Student: The target is a ferredoxin from Candidatus Woesearchaeota archaeon, or possibly one domain of it.

Its sequence is: MTEHEHEAVQQPVQGQKPEHKEESAPVAGKRYKVIFERPGCIGAAACAAVAPQFWEIVSDGKADLTGAKRLQNNEIHELEIDEKDLAVMKDAAEACPVTVIHIEDKKTGKRII

The starting binder is an antibody Fv: VH: QVQLTESGPGLVAPSQSLSITCTVSGFSDTDHRVHWVRQPPGKGLEWLVVILYSGRAFYNSALKSRLSISKDNSKSQVFLKMNSLQTDDTAMYYCARDVHLLYWGQGTTLTVSS VL: DIELTQSPATLSVTPGDSVSLSCRASQSIYKVLHWYQQKSHESPRLLIKYASELESGIPSRFSGSGSGTDFTLSINSVETEDFGMYFCQQQFTLSLTFGGGTKLEIK

Predicted starting complex, target first:
Amino acid sequence: MTEHEHEAVQQPVQGQKPEHKEESAPVAGKRYKVIFERPGCIGAAACAAVAPQFWEIVSDGKADLTGAKRLQNNEIHELEIDEKDLAVMKDAAEACPVTVIHIEDKKTGKRII
Amino acid sequence: QVQLTESGPGLVAPSQSLSITCTVSGFSDTDHRVHWVRQPPGKGLEWLVVILYSGRAFYNSALKSRLSISKDNSKSQVFLKMNSLQTDDTAMYYCARDVHLLYWGQGTTLTVSS
Amino acid sequence: DIELTQSPATLSVTPGDSVSLSCRASQSIYKVLHWYQQKSHESPRLLIKYASELESGIPSRFSGSGSGTDFTLSINSVETEDFGMYFCQQQFTLSLTFGGGTKLEIK
């Protein structure tokens, strides 16, 4: 099941201003950052098939990353996850046919995928 | 550089089970997906299965009931098992890696014969 | 499963000819279509990814085009080392499929 899932699946992103991004410094339990480049998504739905708790195909035919901050006018989705979710999220990133899902290790600053 | 090497039994009797190993070396940790593909003599390529980072697998639907795949990350090895072998399972078996199947092993031949 | 139909099955040409190989998908796969070359007794070799992106180290006489259901691999001025089998492969789904292949042979 998805964690602190933001409710409404509705995507009235048109006209909704991007959430102001505060520089967070999450330490315990939020080591990894998932970065989704939404414009490149073609709606293949492999991510939702592999990790339905994190990924859903929505009305414009593209994926949303559940619980993510939506940046750059909904073009970038970012979600912090901890170690227990890394394996399933790597599976989703590996399943993406257009390689638009990335994972960064915040502790080392290195791109995992 | 990335290298893949398949190893297997070569000759197996019908109705028996096959176990083939793919040993992978020289790759980064960012690409963990491994595929198996087979090619009967003189025929085309048939995708069999992919195993993902977590060990979760997705199989060719026509063969799913006879296939299983697993891996041992500490040995950089991926294992393909196929049950209930028949003569039409005779083929070259390849493992391949990367999103676009860029890296292929040399293949290992399986002959299923009485 | 997504079926890929390649045509022709065999194409006989003289070195220097230009040729086109067809791959048709049973449903839209966007541009997630890759092309491989396989010579006798060798493993397949990736030529083109995402319908039109030439893989590093592949000669520029190879090119790819198409999207949706219809895809083409073109070889401009075939060279003697180009003879062999050519396969298309879709990766739109996790259940990958290959086309049946086109044999490019010397006339």

Where is the site?

Tutor: It spans the target's helical residues Ala49, Val50, Ala87, Val88, Lys90, Asp91, Ala93, Glu94 and Ala95, loop residues Ile42, Ala44, Cys96, Pro97 and Thr99, and strand residue Ile113. Binder residues carry HC for heavy chain or LC for light chain, numbered sequentially along each; unlabelled residues are the target's. All structures, and all verdicts on whether binding rises, falls or holds, are computed rather than measured.

Student: How would you describe the impact of HC Arg33Lys/LC Phe92Arg on binding?

Tutor: Strongly negative, the prediction says. In the starting design, HC Arg33 lies against Glu94 and hydrogen-bonds to its backbone, while LC Phe92 rests on Ile42 and Ala44. The variant has no reliable pose. Lysine offers fewer hydrogen-bonding options, and arginine puts a charge against a nonpolar patch, so either change could be responsible.

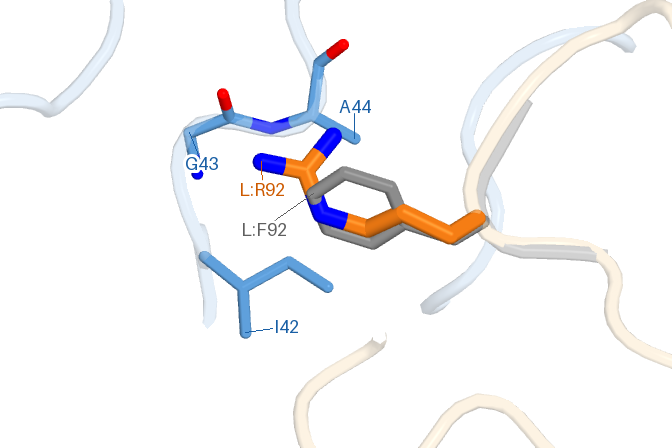
LC Phe92Arg, overlaid on the earlier pose near Ile42, Gly43 and Ala44, with the old side chain gray, the new one orange and target residues blue. The close-ups each come from a single predicted structure, whose polar contacts are dashed; the text goes by what most predictions agree on, which may be fewer bonds.

Student: True or false: HC Ser54Arg strengthens binding to the target.

Tutor: False; predicted binding gets much weaker. HC Ser54, in CDR-H2, hydrogen-bonds to Asp91 through both backbone and side chain. Arginine might seem a natural partner for aspartate, but no dependable pose emerges, perhaps because it is too long for so close an approach.

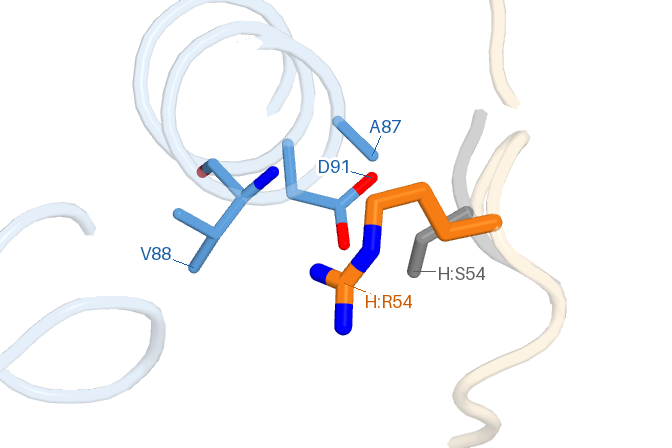
HC Ser54Arg, overlaid on the earlier pose near Ala87, Val88 and Asp91.

Student: Does HC Arg33Glu weaken the interaction between the binder and the target?

Tutor: Yes, it is predicted to weaken it greatly. The CDR-H1 arginine that touches Glu94 becomes an acid, and the complex cannot be placed with confidence. Repulsion from Glu94 is a plausible cause, and glutamate cannot donate arginine's hydrogen bond to the target backbone.

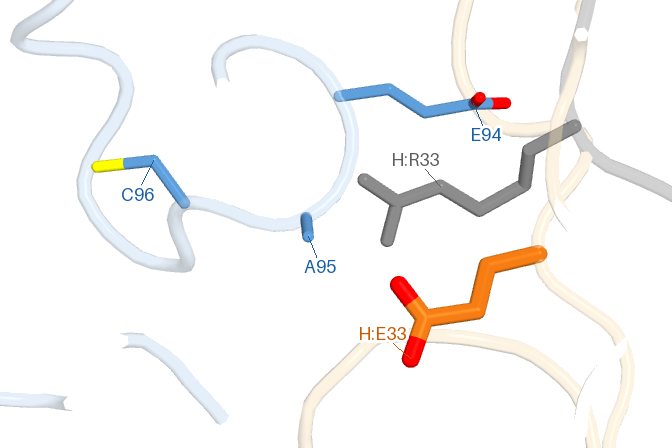
HC Arg33Glu beside Glu94, Ala95 and Cys96.

Student: Is HC Tyr53Ala an upgrade over the running best for binding?

Tutor: No, it's a large predicted downgrade. HC Tyr53 covers Ala87 and Lys90, and its backbone hydrogen-bonds to Asp91 and Glu94. With alanine the pose is uncertain. Alanine can still make backbone bonds, so the missing side-chain bulk is the likelier problem.

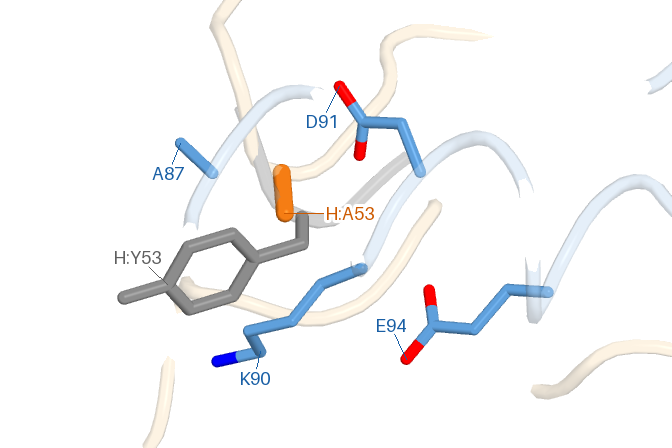
HC Tyr53Ala beside Ala87, Lys90, Asp91 and Glu94.

Student: What impact does HC Val99Thr have on binding?

Tutor: Positive, most likely. HC Val99, in CDR-H3, touches the target's Thr99, whereas the new threonine makes no lasting contact. Instead, neighbouring HC His100 takes over that packing and hydrogen-bonds to the Cys96 backbone. The benefit may be indirect, with a similarly shaped but more polar residue letting the loop settle differently. This becomes the running best.

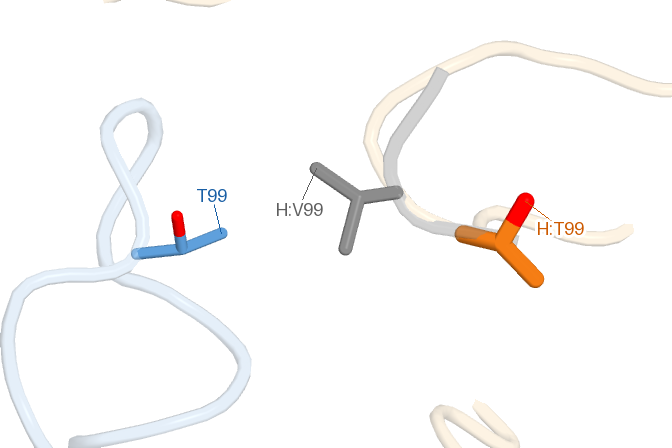
HC Val99Thr beside the target's Thr99.

Student: True or false: HC Ser54Gly strengthens binding.

Tutor: False; modelled binding gets far weaker. Glycine keeps the backbone bond to Asp91 but loses serine's side-chain bond and its contact with Ala87. HC His100 also comes off the target's Thr99. Smallness alone is evidently not enough: the hydroxyl probably matters, and glycine may loosen the loop.

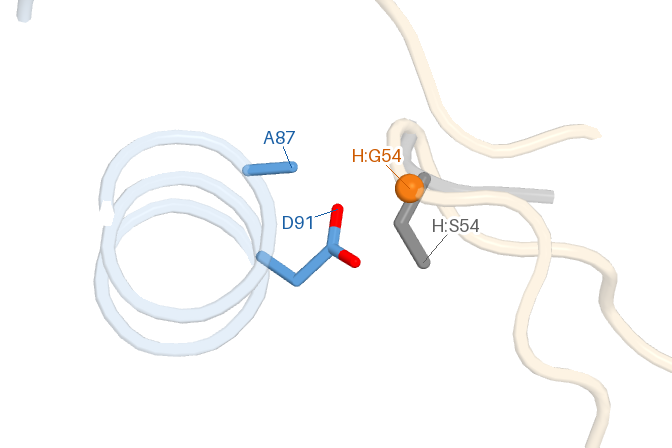
HC Ser54Gly beside Ala87 and Asp91.

Student: Does LC Tyr30Trp/LC Leu94Gly weaken the interaction?

Tutor: Yes, severely, according to the prediction. In the running best, LC Tyr30 leans on Ile42 and LC Leu94 on Val50. The variant yields no trustworthy pose. The larger ring may fit poorly and glycine removes a nonpolar side chain, but their effects cannot be separated.

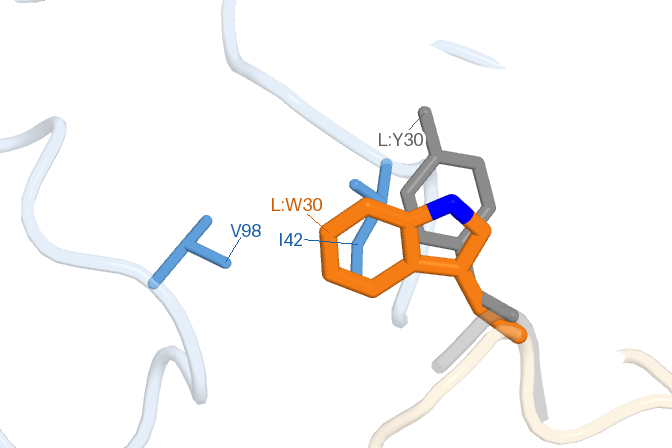
LC Tyr30Trp beside Ile42 and Val98.

Student: Is HC Tyr53Asp/LC Phe92Ile an upgrade over the running best?

Tutor: No, it's a steep computed downgrade. The rings that cover Ala87 and Lys90 on one side, and Ile42 and Ala44 on the other, are both removed, and the pose becomes unresolved. Aspartate would bring negative charge near Asp91, and isoleucine may cover less than phenylalanine. Either could hurt.

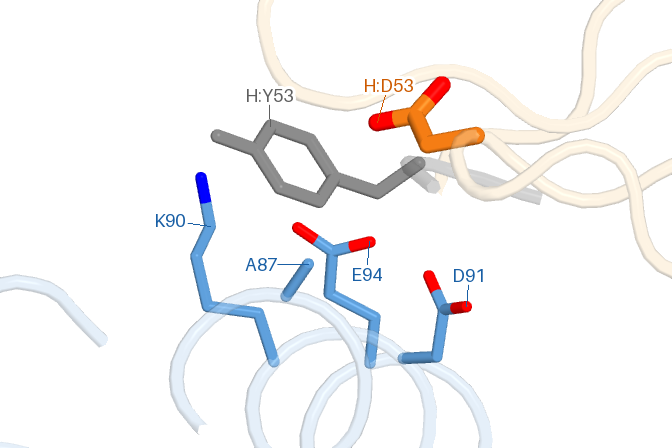
HC Tyr53Asp beside Ala87, Lys90, Asp91 and Glu94.

Student: How would you describe the impact of HC Ser54Tyr/LC Tyr30Leu?

Tutor: Very negative, most likely. A large ring replaces the serine fitted against Ala87 and Asp91, while leucine replaces the ring on Ile42. No convincing pose results. Crowding at HC position 54 would agree with the arginine result, though this pair cannot establish it.

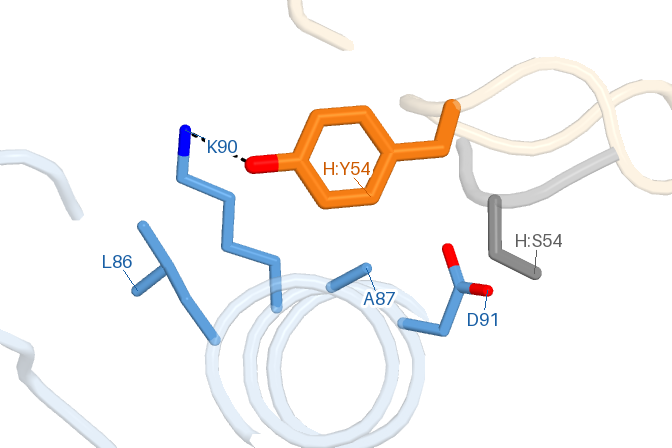
HC Ser54Tyr beside Leu86, Ala87, Lys90 and Asp91.

Student: True or false: LC Leu94Trp strengthens binding.

Tutor: False; binding is expected to drop sharply. LC Leu94, in CDR-L3, sits against Val50, and tryptophan leaves the complex without a settled pose. Both are hydrophobic, so the broad, rigid ring is presumably the wrong size or shape.

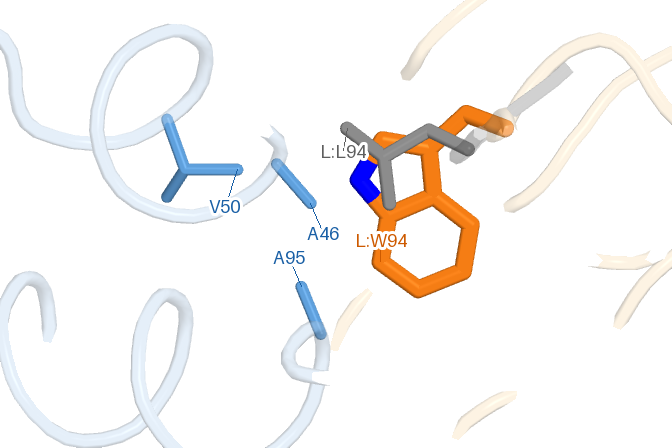
LC Leu94Trp, overlaid on the earlier pose near Ala46, Val50 and Ala95.

Student: Does HC Phe58Tyr/LC Val32Ile weaken the interaction?

Tutor: No, the predicted interaction is essentially unaffected. HC Phe58 rests on Val50, whereas tyrosine only grazes Ala49 and Val50. LC Ile32 keeps valine's contact with Pro97 and also reaches Ile42. Elsewhere, HC His32 gains a hydrogen bond to Glu94, and LC Tyr50 loses its bond to the Pro97 backbone. Gains and losses may cancel, and neither change is kept.

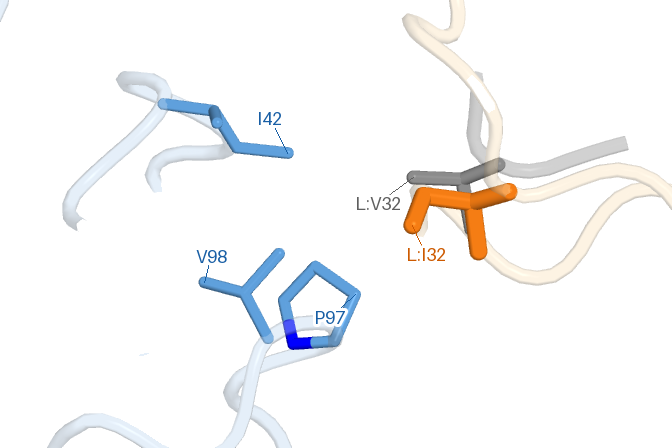
LC Val32Ile beside Ile42, Pro97 and Val98.

Student: Is LC Tyr50Trp an upgrade over the running best?

Tutor: No, it's a sideways move in the prediction. The CDR-L2 tyrosine hydrogen-bonds to the Pro97 backbone, while tryptophan merely brushes that residue. HC His100 also loses its bond to Cys96. The contacts don't explain why these losses cost so little. Tyrosine stays.

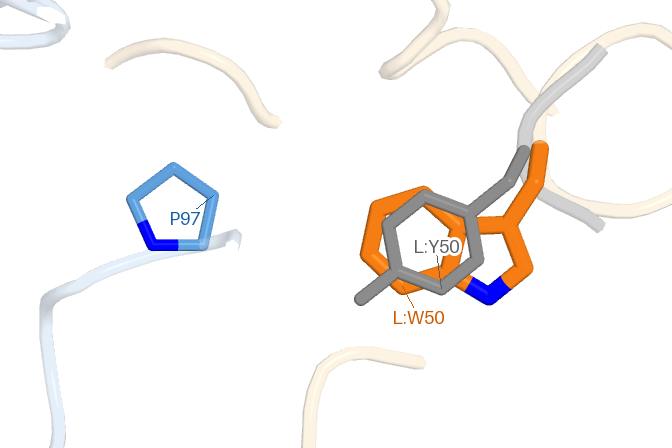
LC Tyr50Trp beside Pro97.

Student: What is the impact of HC Ser54Tyr on its own?

Tutor: Heavily negative, most likely. With serine's fit against Ala87 and Asp91 disturbed, there is again no reliable pose, so this change suffices without LC Tyr30Leu. Taken with arginine and glycine, it suggests that the position needs a side chain both small and able to hydrogen-bond.

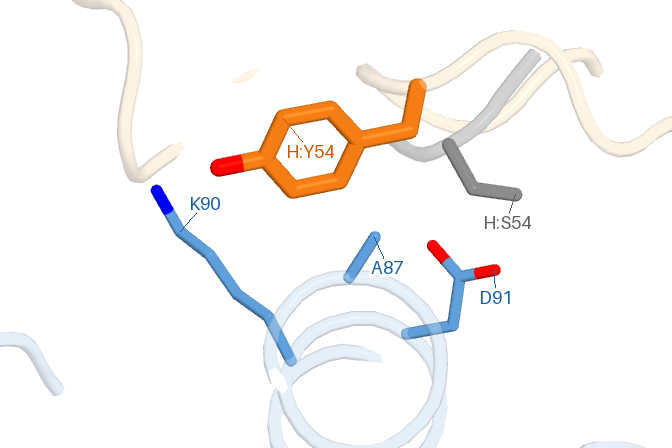
HC Ser54Tyr, overlaid on the earlier pose near Ala87, Lys90 and Asp91.

Student: True or false: HC Arg33Trp/LC Gln91Arg strengthens binding.

Tutor: True, predicted binding improves. Where HC Arg33 engages only Glu94, tryptophan spreads across Asp91, Glu94 and Ala95 and hydrogen-bonds to Asp91. LC Gln91 hardly reaches Pro97, but arginine bonds to the backbones of Glu94 and Ala95. HC Tyr53 adds packing on Asp91 and Glu94 and a hydrogen bond to Glu94, although HC Arg56 and LC Tyr50 lose their bonds to the Val50 and Pro97 backbones, respectively.

The pair plausibly covers more of the helix while keeping a positive charge near its acids. Neither change can take sole credit, and both enter the running best.

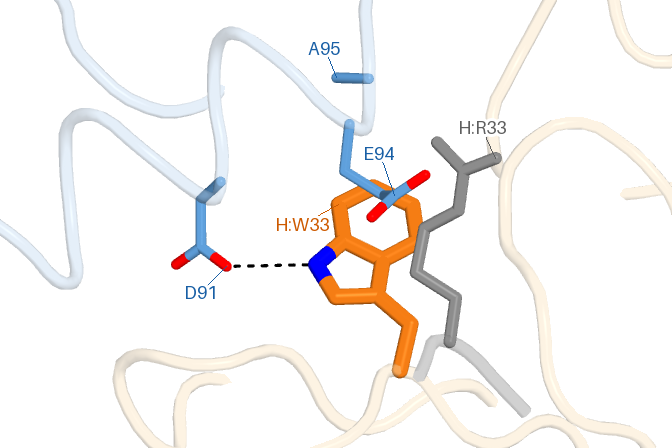
HC Arg33Trp beside Asp91, Glu94 and Ala95.

Student: Does HC Trp33Asn weaken the interaction?

Tutor: Yes, by a wide computed margin. Asparagine only skims Glu94 and Ala95, giving up tryptophan's packing and its bond to Asp91. HC Leu52 leaves Val50, and HC Tyr53 loses its packing on Asp91 and its bond to Glu94. The bonds from HC Arg56 and LC Tyr50 return and LC Leu94 meets Ala95, without making up the loss. The large ring appears to support its neighbours' contacts too.

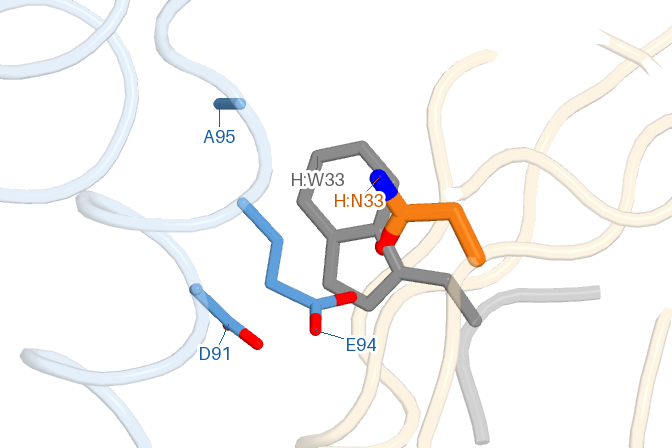
HC Trp33Asn beside Asp91, Glu94 and Ala95.

Student: Is HC Asp98Ser an upgrade over the running best?

Tutor: No, it's predicted to be a sideways move. Serine replaces an unfavourable like-charge approach to Glu94 with a hydrogen bond. LC Arg91 gains a salt bridge to Glu94, and LC Leu94 contacts Ala95. However, HC Tyr53 and HC His100 lose bonds to Glu94, and the histidine also loses its bond to Cys96. Glu94 seems simply to trade partners, and the change is not kept.

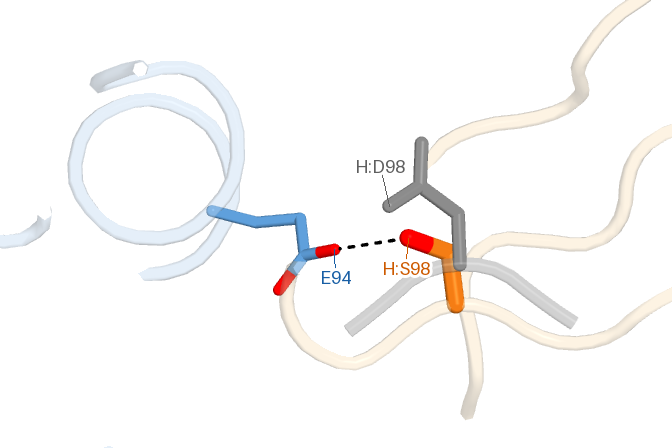
HC Asp98Ser beside Glu94.

Student: How would you describe the impact of HC Trp33Leu/HC Arg56Gly?

Tutor: Negative, most likely. Of tryptophan's partners, leucine keeps only Glu94, and glycine drops arginine's bond to the Ala49 backbone. HC His100 loses bonds to Glu94. In return, HC His32 bonds to Glu94, LC Tyr50 to Pro97, LC Leu94 touches Ala95, and HC Asp98 no longer sits close to Glu94. Reduced coverage of the helix would fit the asparagine result, but glycine may share the blame.

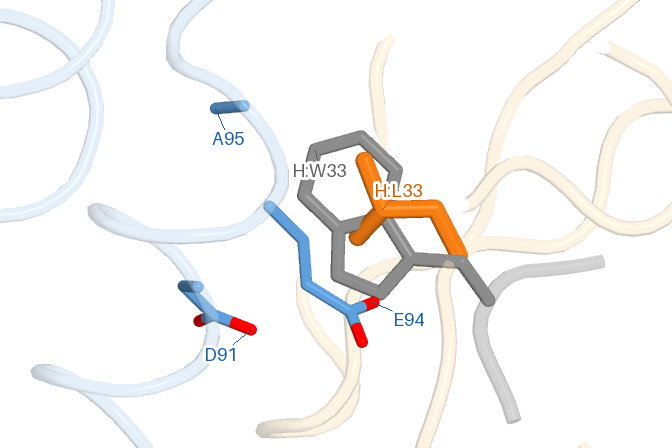
HC Trp33Leu beside Asp91, Glu94 and Ala95.

Student: True or false: HC Leu52Met/HC Tyr53Ile strengthens binding.

Tutor: False; modelled binding is essentially unchanged. Methionine touches Val50 and Asp91 just as leucine does. Isoleucine retains the packing on Ala87 and Lys90 and the backbone bond to Asp91, but loses tyrosine's other contacts with Asp91 and Glu94. HC His100 loses a bond to Glu94, while HC Arg56 bonds to the Val50 backbone and LC Tyr30 reaches Val98. In this setting, nonpolar bulk seems enough at HC position 53. Neither change is kept.

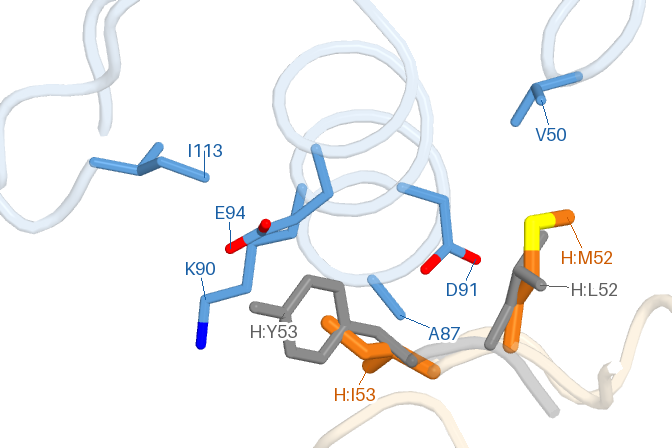
HC Leu52Met/HC Tyr53Ile beside Val50, Ala87, Lys90, Asp91, Glu94 and Ile113.

Student: Which design comes out best overall?

Tutor: The one carrying HC Arg33Trp/HC Val99Thr/LC Gln91Arg. It is predicted to bind far better than the start, with a confidently modelled interface.

Its sequence is: VH: QVQLTESGPGLVAPSQSLSITCTVSGFSDTDHWVHWVRQPPGKGLEWLVVILYSGRAFYNSALKSRLSISKDNSKSQVFLKMNSLQTDDTAMYYCARDTHLLYWGQGTTLTVSS VL: DIELTQSPATLSVTPGDSVSLSCRASQSIYKVLHWYQQKSHESPRLLIKYASELESGIPSRFSGSGSGTDFTLSINSVETEDFGMYFCQQRFTLSLTFGGGTKLEIK

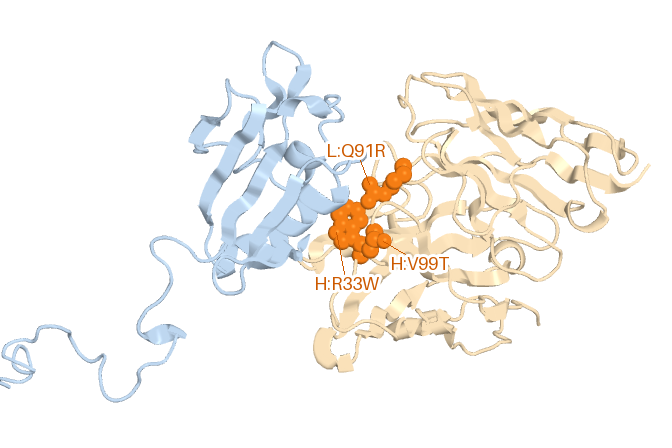
The whole final complex, with the target pale blue, the binder pale orange and side chains that differ from the start as orange spheres.

Student: What does this target want from a binder?

Tutor: The predictions favor a close hold on the helix bearing Asp91 and Glu94. That means tryptophan at HC position 33, paired with LC Arg91 bonding to the target backbone; a small hydrogen-bonding serine at HC position 54; and a sizeable nonpolar or aromatic side chain at HC position 53. They also favor HC Thr99 beside HC His100, which touches the target's Thr99 and bonds to the backbones of Ala93, Glu94 and Cys96.

Around that core, the favored design covers nonpolar patches: HC Leu52 and HC Phe58 on Val50, LC Tyr30 and LC Phe92 on Ile42, and LC Val32 on Pro97. Support for these is less direct, since they change only in pairs.

The predictions argue against glutamate or asparagine at HC position 33, alanine at HC position 53, glycine or bulky residues at HC position 54, and tryptophan at LC position 94. An added contact or a relieved repulsion is not necessarily a gain, because neighbouring residues may give up contacts of their own.